Our target was a Roadblock/LAMTOR2 domain-containing protein from Pseudonocardiaceae. The site was a mostly helical surface, with some strand and loop residues alongside, and the binder was a nanobody. Every structure and binding effect you will meet here was computed rather than measured.

The target's sequence: MTSSAGRPTGRERLITDFVERVPGVAHGVIVSADGDLLAGSAGLPPARAGELATVVTGMLGMTAGVADCLAAGRVHQAVVEMELGFLLLMTVSDGSCVAALASPRSDMGTVAYEMSLLVERLGEQRATSE

The starting nanobody: EVQLVESGGGLVQPGGSLTLSCAASGFTSNPPGMAWYRQAPGKKRELVAGIRIDGGTRYADSVKGRFTISRDNAKNSVYLQMNSLRAEDTAVYYCAAVVPEPGNPLRFKRYWGQGTLVTVSS

The two are predicted to dock like this:
Amino acid sequence: MTSSAGRPTGRERLITDFVERVPGVAHGVIVSADGDLLAGSAGLPPARAGELATVVTGMLGMTAGVADCLAAGRVHQAVVEMELGFLLLMTVSDGSCVAALASPRSDMGTVAYEMSLLVERLGEQRATSE
Amino acid sequence: EVQLVESGGGLVQPGGSLTLSCAASGFTSNPPGMAWYRQAPGKKRELVAGIRIDGGTRYADSVKGRFTISRDNAKNSVYLQMNSLRAEDTAVYYCAAVVPEPGNPLRFKRYWGQGTLVTVSS
Repeated sequence: MTSSAGRPTGRERLITDFVERVPGVAHGVIVSADGDLLAGSAGLPPARAGELATVVTGMLGMTAGVADCLAAGRVHQAVVEMELGFLLLMTVSDGSCVAALASPRSDMGTVAYEMSLLVERLGEQRATSE
Repeated sequence: EVQLVESGGGLVQPGGSLTLSCAASGFTSNPPGMAWYRQAPGKKRELVAGIRIDGGTRYADSVKGRFTISRDNAKNSVYLQMNSLRAEDTAVYYCAAVVPEPGNPLRFKRYWGQGTLVTVSS
């Protein structure tokens, strides 16, 4: 069964729209609960998206370990502040995760706000075809 | 305590216009985002329009070009100008504000108003 390979998936459209509308966000990915890349924003090379998905999955595993140690429940978000940028991770209700790479000059409050809206959309959408 | 109070709903003919207002109180700082949602009978609540504190907006495809969201940060108020109204715009409209949680400015809580009914009917 061949797919419509020329059309972006719903997740690809959502993450690309997020990157395009939110000032300072350079790239984004959506990663499944199992660590598979579900979507990367337009303009992010597939190899880089895959590398980011691997890193994000590893980070979620380690932060879940911290939460378990502390009996603190689920990890909702993580932030990596780097000299030349930020990586913001947020978990989706279905077990997947959104990660966004933002410039050091971005407003992290705005990025987090818009990302929380994206996460909410993704939890509502689920992979149904109705 | 946080409160959102909507006003401006009512009965209007197709092609008509309404302006919804939402006054927000009890916030310690301006919400990063405010929005209008709507819920028609038997349907899920859906985003209609959102506006960030920096002025960035977004709209549902079904209302783009007909509805305009604006906010007055000094009053903590958000407005929805609805033009060229259609029967399918009939719904209860809810104001929402999204604010940072205490202690974590990157985690957010959403507050809802009580809703205001808009009926578009001949």

Numbering runs sequentially along each chain, not by an antibody scheme. Each mutant was made from the best design so far, which I'll call the parent, and compared with it.

The first mutant had two mutations in CDR3, L to I at position 106 and F to Q at position 108. L106 had rested against the target's M108 and A112, with a backbone hydrogen bond to Q77, while the binder's F108 lay against the target's A112 and Y113. The pair was predicted to impair binding, and the parent stayed. No reliable pose emerged. Reshaping one hydrophobic side chain and making the other polar may have loosened their fit, but we can't separate the two effects.

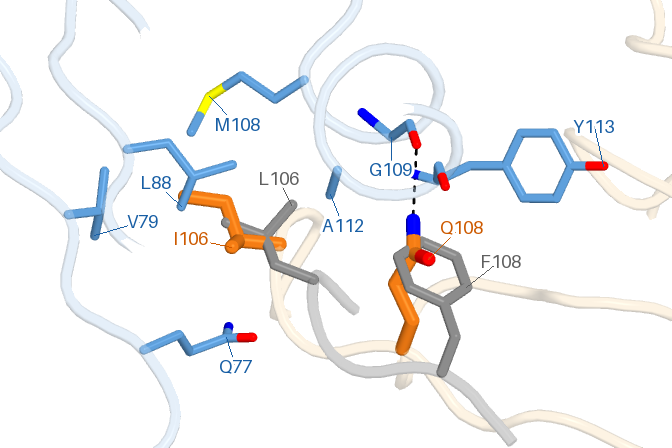
L to I at position 106 and F to Q at position 108, with old side chains gray, new ones orange, and target residues, including M108, A112 and Y113, blue. Dashes in these pictures mark polar contacts in a single prediction; a bond that most other predictions lack is treated as absent in the text.

Next came N to S at position 104, where the CDR3 asparagine had formed a hydrogen bond with the target's Q77. This mutant ranked worse and could not be placed with confidence. Serine can also hydrogen bond, but it is shorter and perhaps could not reach.

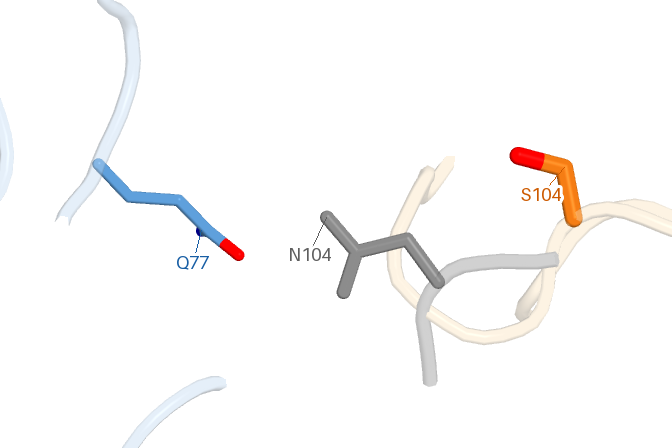
N to S at position 104, laid onto the parent's pose beside the target's Q77.

Over in CDR1, G to V at position 33 replaced a glycine that only grazed the target's Y113. The mutant was expected to be a weaker binder. Its pose was uncertain, though one possibility is that a branched side chain had no room there.

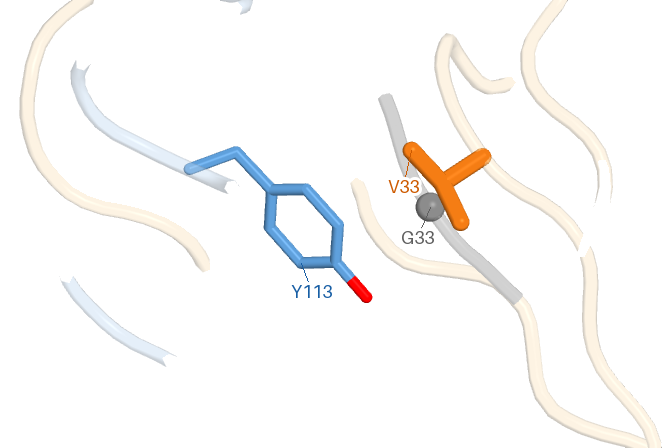
G to V at position 33, with the target's Y113.

One residue along, P to Y at position 32 changed a proline that also just brushed the target's Y113. This was expected to reduce affinity, and it gave no dependable pose. The bulky ring may have fitted poorly, or CDR1 may have relied on proline's rigidity.

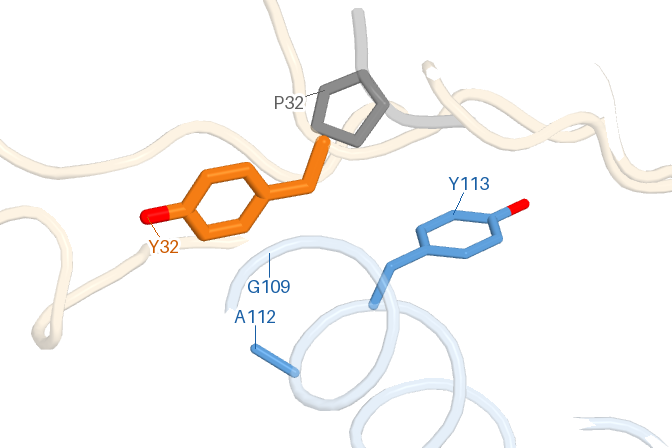
P to Y at position 32, with the target's G109, A112 and Y113.

Now consider V to H at position 98, in CDR3, where the valine had sat against the target's Y113. This mutant ranked far better and became the parent. The histidine lay against the same tyrosine, so the contacts alone don't explain the gain. Plausibly, its flat ring met the tyrosine more fully than a short, branched valine could.

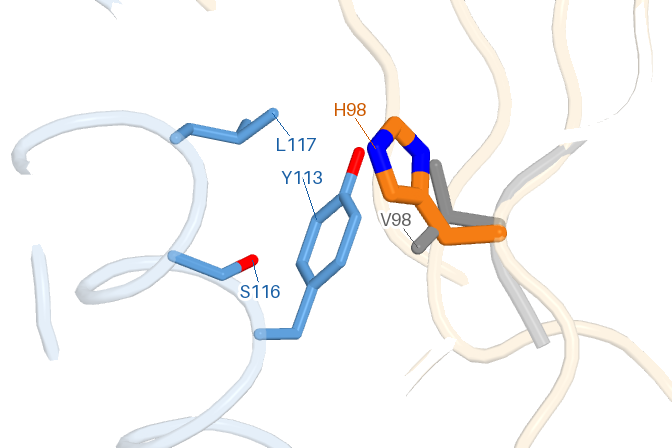
V to H at position 98, with the target's Y113, S116 and L117.

With H98 in place, the next mutation was D to T at position 54. This CDR2 aspartate had made only glancing contact with the target's P23 and T110. The mutant was expected to be a far weaker binder, and its placement was unresolved. Such light contact doesn't account for that, although the aspartate might have helped shape the loop.

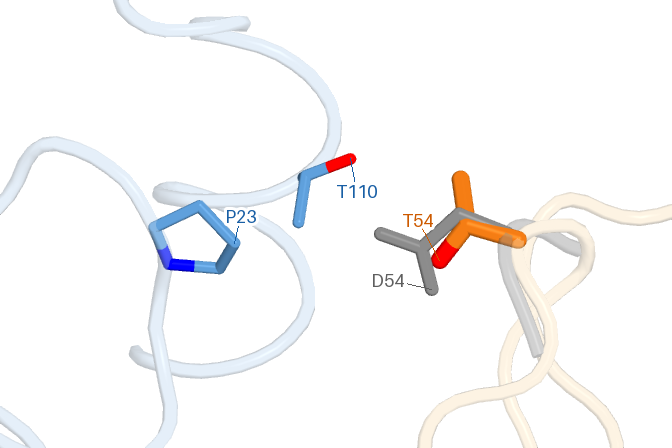
D to T at position 54, laid onto the parent's pose near the target's P23 and T110.

Two CDR3 arginines then changed together, R to Y at position 107 and R to K at position 110. R107 had leaned on the target's H76 and Q77, hydrogen bonding to the histidine, and the binder's R110 had formed a salt bridge with the target's E120. The combination was predicted to impair binding severely, leaving no trustworthy pose. Lysine kept the charge but lacked arginine's reach, and tyrosine may not have suited H76. Either could have been responsible.

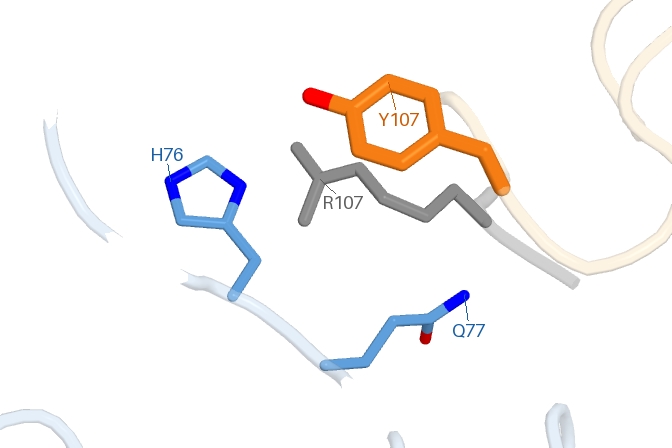
R to Y at position 107, with the target's H76 and Q77.

Another mutant combined R to F at position 52 with R to Q at position 107. From CDR2, R52 had stretched across the target's T110, Y113 and E114, forming a salt bridge with E114 and a hydrogen bond to the backbone of R21, despite that residue's like charge. The binder's R107 had its contacts with H76 and Q77. This mutant ranked far worse, with no clear pose. Phenylalanine could supply neither polar interaction of R52, a likely cost, though the glutamine may have contributed.

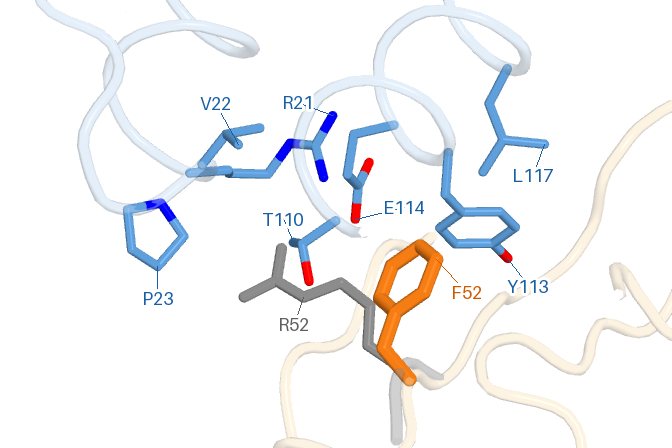
R to F at position 52, laid onto the parent's pose among target residues including R21, T110, Y113 and E114.

Then came L to T at position 106 with R to L at position 107. Between them, the old residues had touched the target's M108, A112, H76 and Q77. These mutations were expected to reduce affinity sharply, and the nanobody shifted on the target. T106 kept the backbone hydrogen bond to Q77 but now lay against the target's V79, while L107 scarcely reached Q77. The binder's P32 gained contact with the target's G109, but its N104 lost the bond to Q77 and its F108 came off Y113. Changing this stretch of CDR3 seems to have unseated its neighbours too.

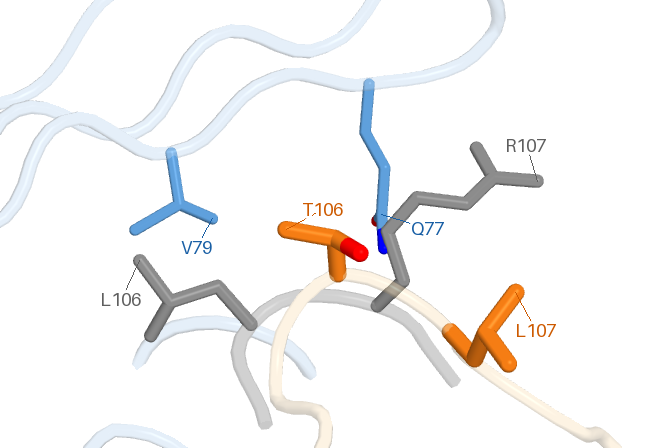
L to T at position 106 and R to L at position 107, with the parent laid onto the new pose beside the target's Q77 and V79.

The following mutant paired L to Y at position 106 with R to I at position 110. The leucine had nestled against the target's M108 and A112, and the arginine had paired with E120. It was expected to be a much weaker binder, and no pose was convincing. Isoleucine cannot form a salt bridge, and tyrosine may have been too large, so both are suspects.

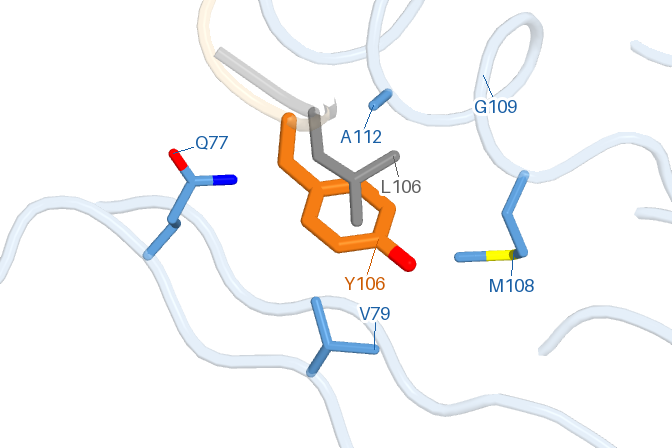
L to Y at position 106, with target residues including Q77, M108 and A112.

What about R to Y at position 52, on its own? This was the arginine that engaged the target's E114 and the backbone of R21. The mutant ranked far worse and had no reliable placement. Here we can assign the loss to position 52, where a ring, even with a hydroxyl, apparently could not replace a long, positively charged side chain.

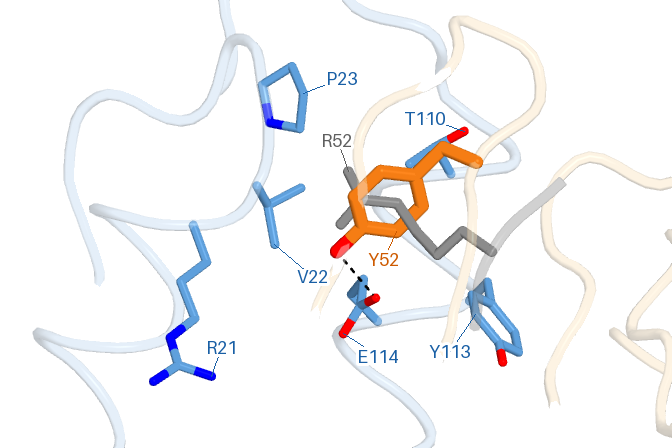
R to Y at position 52, with target residues including R21, Y113 and E114.

Back in CDR3, H to F at position 98 exchanged the ring that lay against the target's Y113. The mutant ranked about the same, so the parent kept its histidine. Phenylalanine touched both Y113 and L117 on the target. That suggests the advantage over valine came from having a ring, and did not require histidine's polar atoms.

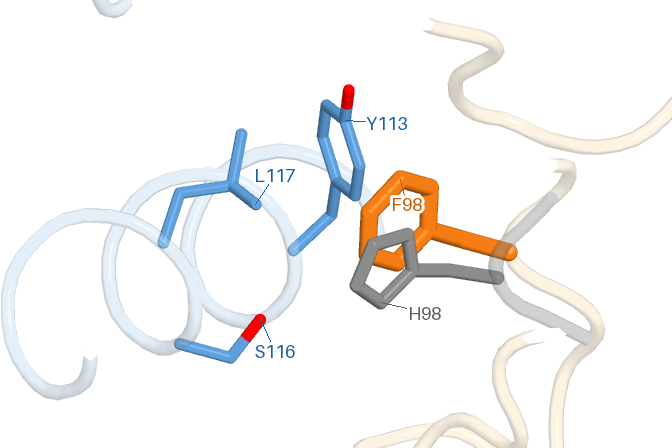
H to F at position 98, with the target's Y113, S116 and L117.

Next were R to N at position 58 and R to H at position 110. In CDR2, R58 had lain against the target's L117 and the like-charged R21, while the binder's R110 bridged to E120. Together they were predicted to impair binding greatly, and the pose was left in doubt. A shorter, mostly neutral histidine probably gave up the salt bridge, but the asparagine's share is unknown.

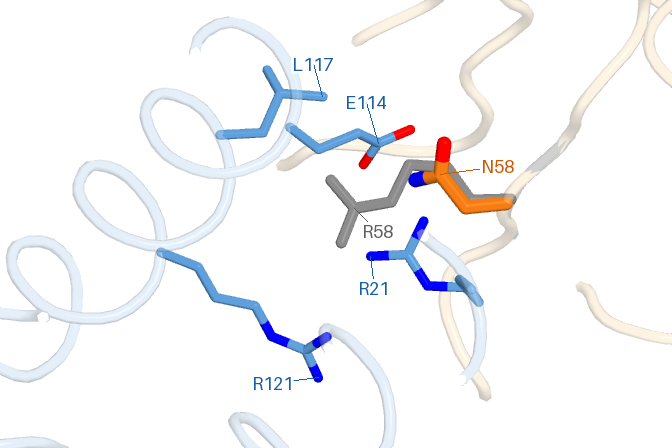
R to N at position 58, laid onto the parent's pose with the target's R21, E114, L117 and R121.

G to L at position 33 returned to the CDR1 glycine at the edge of the target's Y113. It ranked far worse, without a dependable pose. Since valine had also lost ground, this position may need a very small residue, or the backbone freedom of glycine.

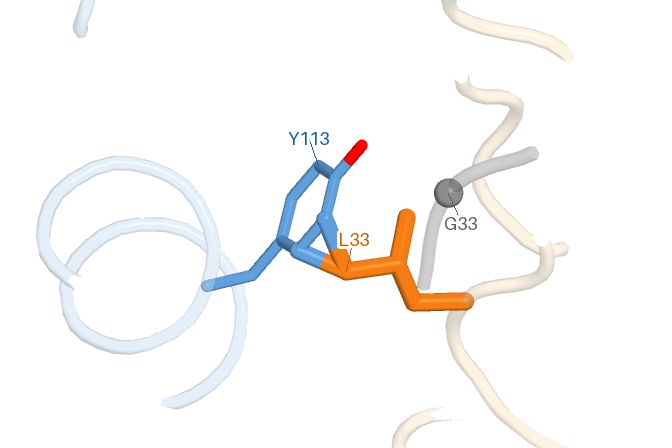
G to L at position 33, with the target's Y113.

Now take I to N at position 53, in CDR2, with E to L at position 101, in CDR3. Neither old residue had been in steady contact with the target. The pair was expected to enhance affinity, and this mutant became the parent. The new residues made no steady contact either. Elsewhere, the binder's H98 gained a hydrogen bond to the target's E120, and its R58 came away from L117. The loops may have settled differently, but the contacts give no direct explanation, and neither mutation can take sole credit.

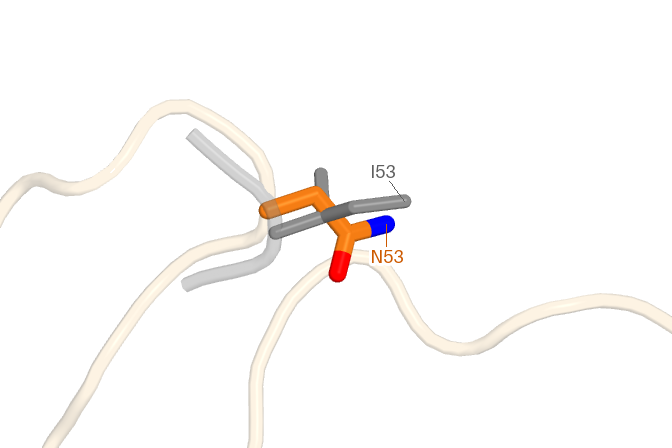
I to N at position 53, with no target residue close enough to be drawn.

On that parent came R to N at position 52 and L to G at position 106. The arginine had still held the target's E114 and the R21 backbone, and the leucine had still covered M108 and A112. The result was expected to be a far weaker binder, with no credible pose. Shortening both side chains probably removed a salt bridge and hydrophobic packing at once.

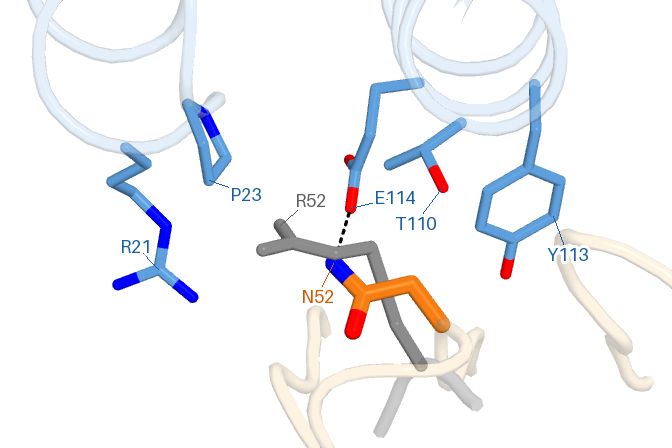
R to N at position 52, with target residues including R21, T110, Y113 and E114.

R to D at position 58 reversed a charge. In this parent, R58 had rested against the target's positively charged R21 while forming a salt bridge with E114. The reversal was predicted to impair binding heavily. D58 did form a salt bridge with R21, but the bridge to E114 was gone, and the binder's R52 lost its packing against the target's T110. The new charge pair apparently could not repay what the long arginine had provided.

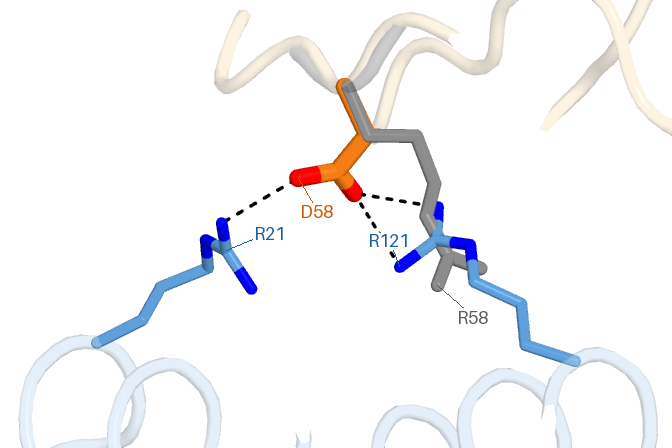
R to D at position 58, with the parent laid onto the new pose beside the target's R21 and R121.

So the best design overall carried V to H at position 98, I to N at position 53 and E to L at position 101. It ranked far better than the starting nanobody, and its interface was predicted with confidence.

Its sequence: EVQLVESGGGLVQPGGSLTLSCAASGFTSNPPGMAWYRQAPGKKRELVAGIRNDGGTRYADSVKGRFTISRDNAKNSVYLQMNSLRAEDTAVYYCAAHVPLPGNPLRFKRYWGQGTLVTVSS

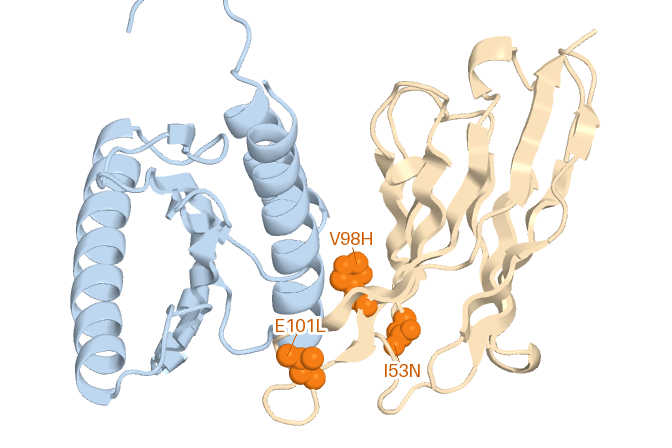
The whole final complex, with the target pale blue, the binder pale orange, and side chains that differ from the start as orange spheres.

What, then, does this target want from a binder? The predictions favored close packing around the target's Y113, supplied by the binder's P32, R52, H98 and F108. The clearest gain was a ring at position 98, where histidine and phenylalanine did about equally well. Nearby, they favored keeping the hydrophobic L106 and F108 over the target's A112, although those were only ever changed in double mutants.

Around that core, they favored long, positive side chains facing the target's glutamates, with the binder's R52 and R58 at E114 and its R110 at E120. Toward the target's H76 and Q77, they favored the polar N104 and R107. Single mutations supported positions 52, 58 and 104, whereas the evidence for 107 and 110 came from pairs. The framework's D61 also formed a salt bridge with the target's R13, but was never varied.

The predictions argued against bulk at binder positions 32 and 33, a ring at 52, threonine at 54, a negative charge at 58 and a shorter side chain at 104. They also favored N53 and L101 together, so look beyond the residues that touch the target when you judge a loop.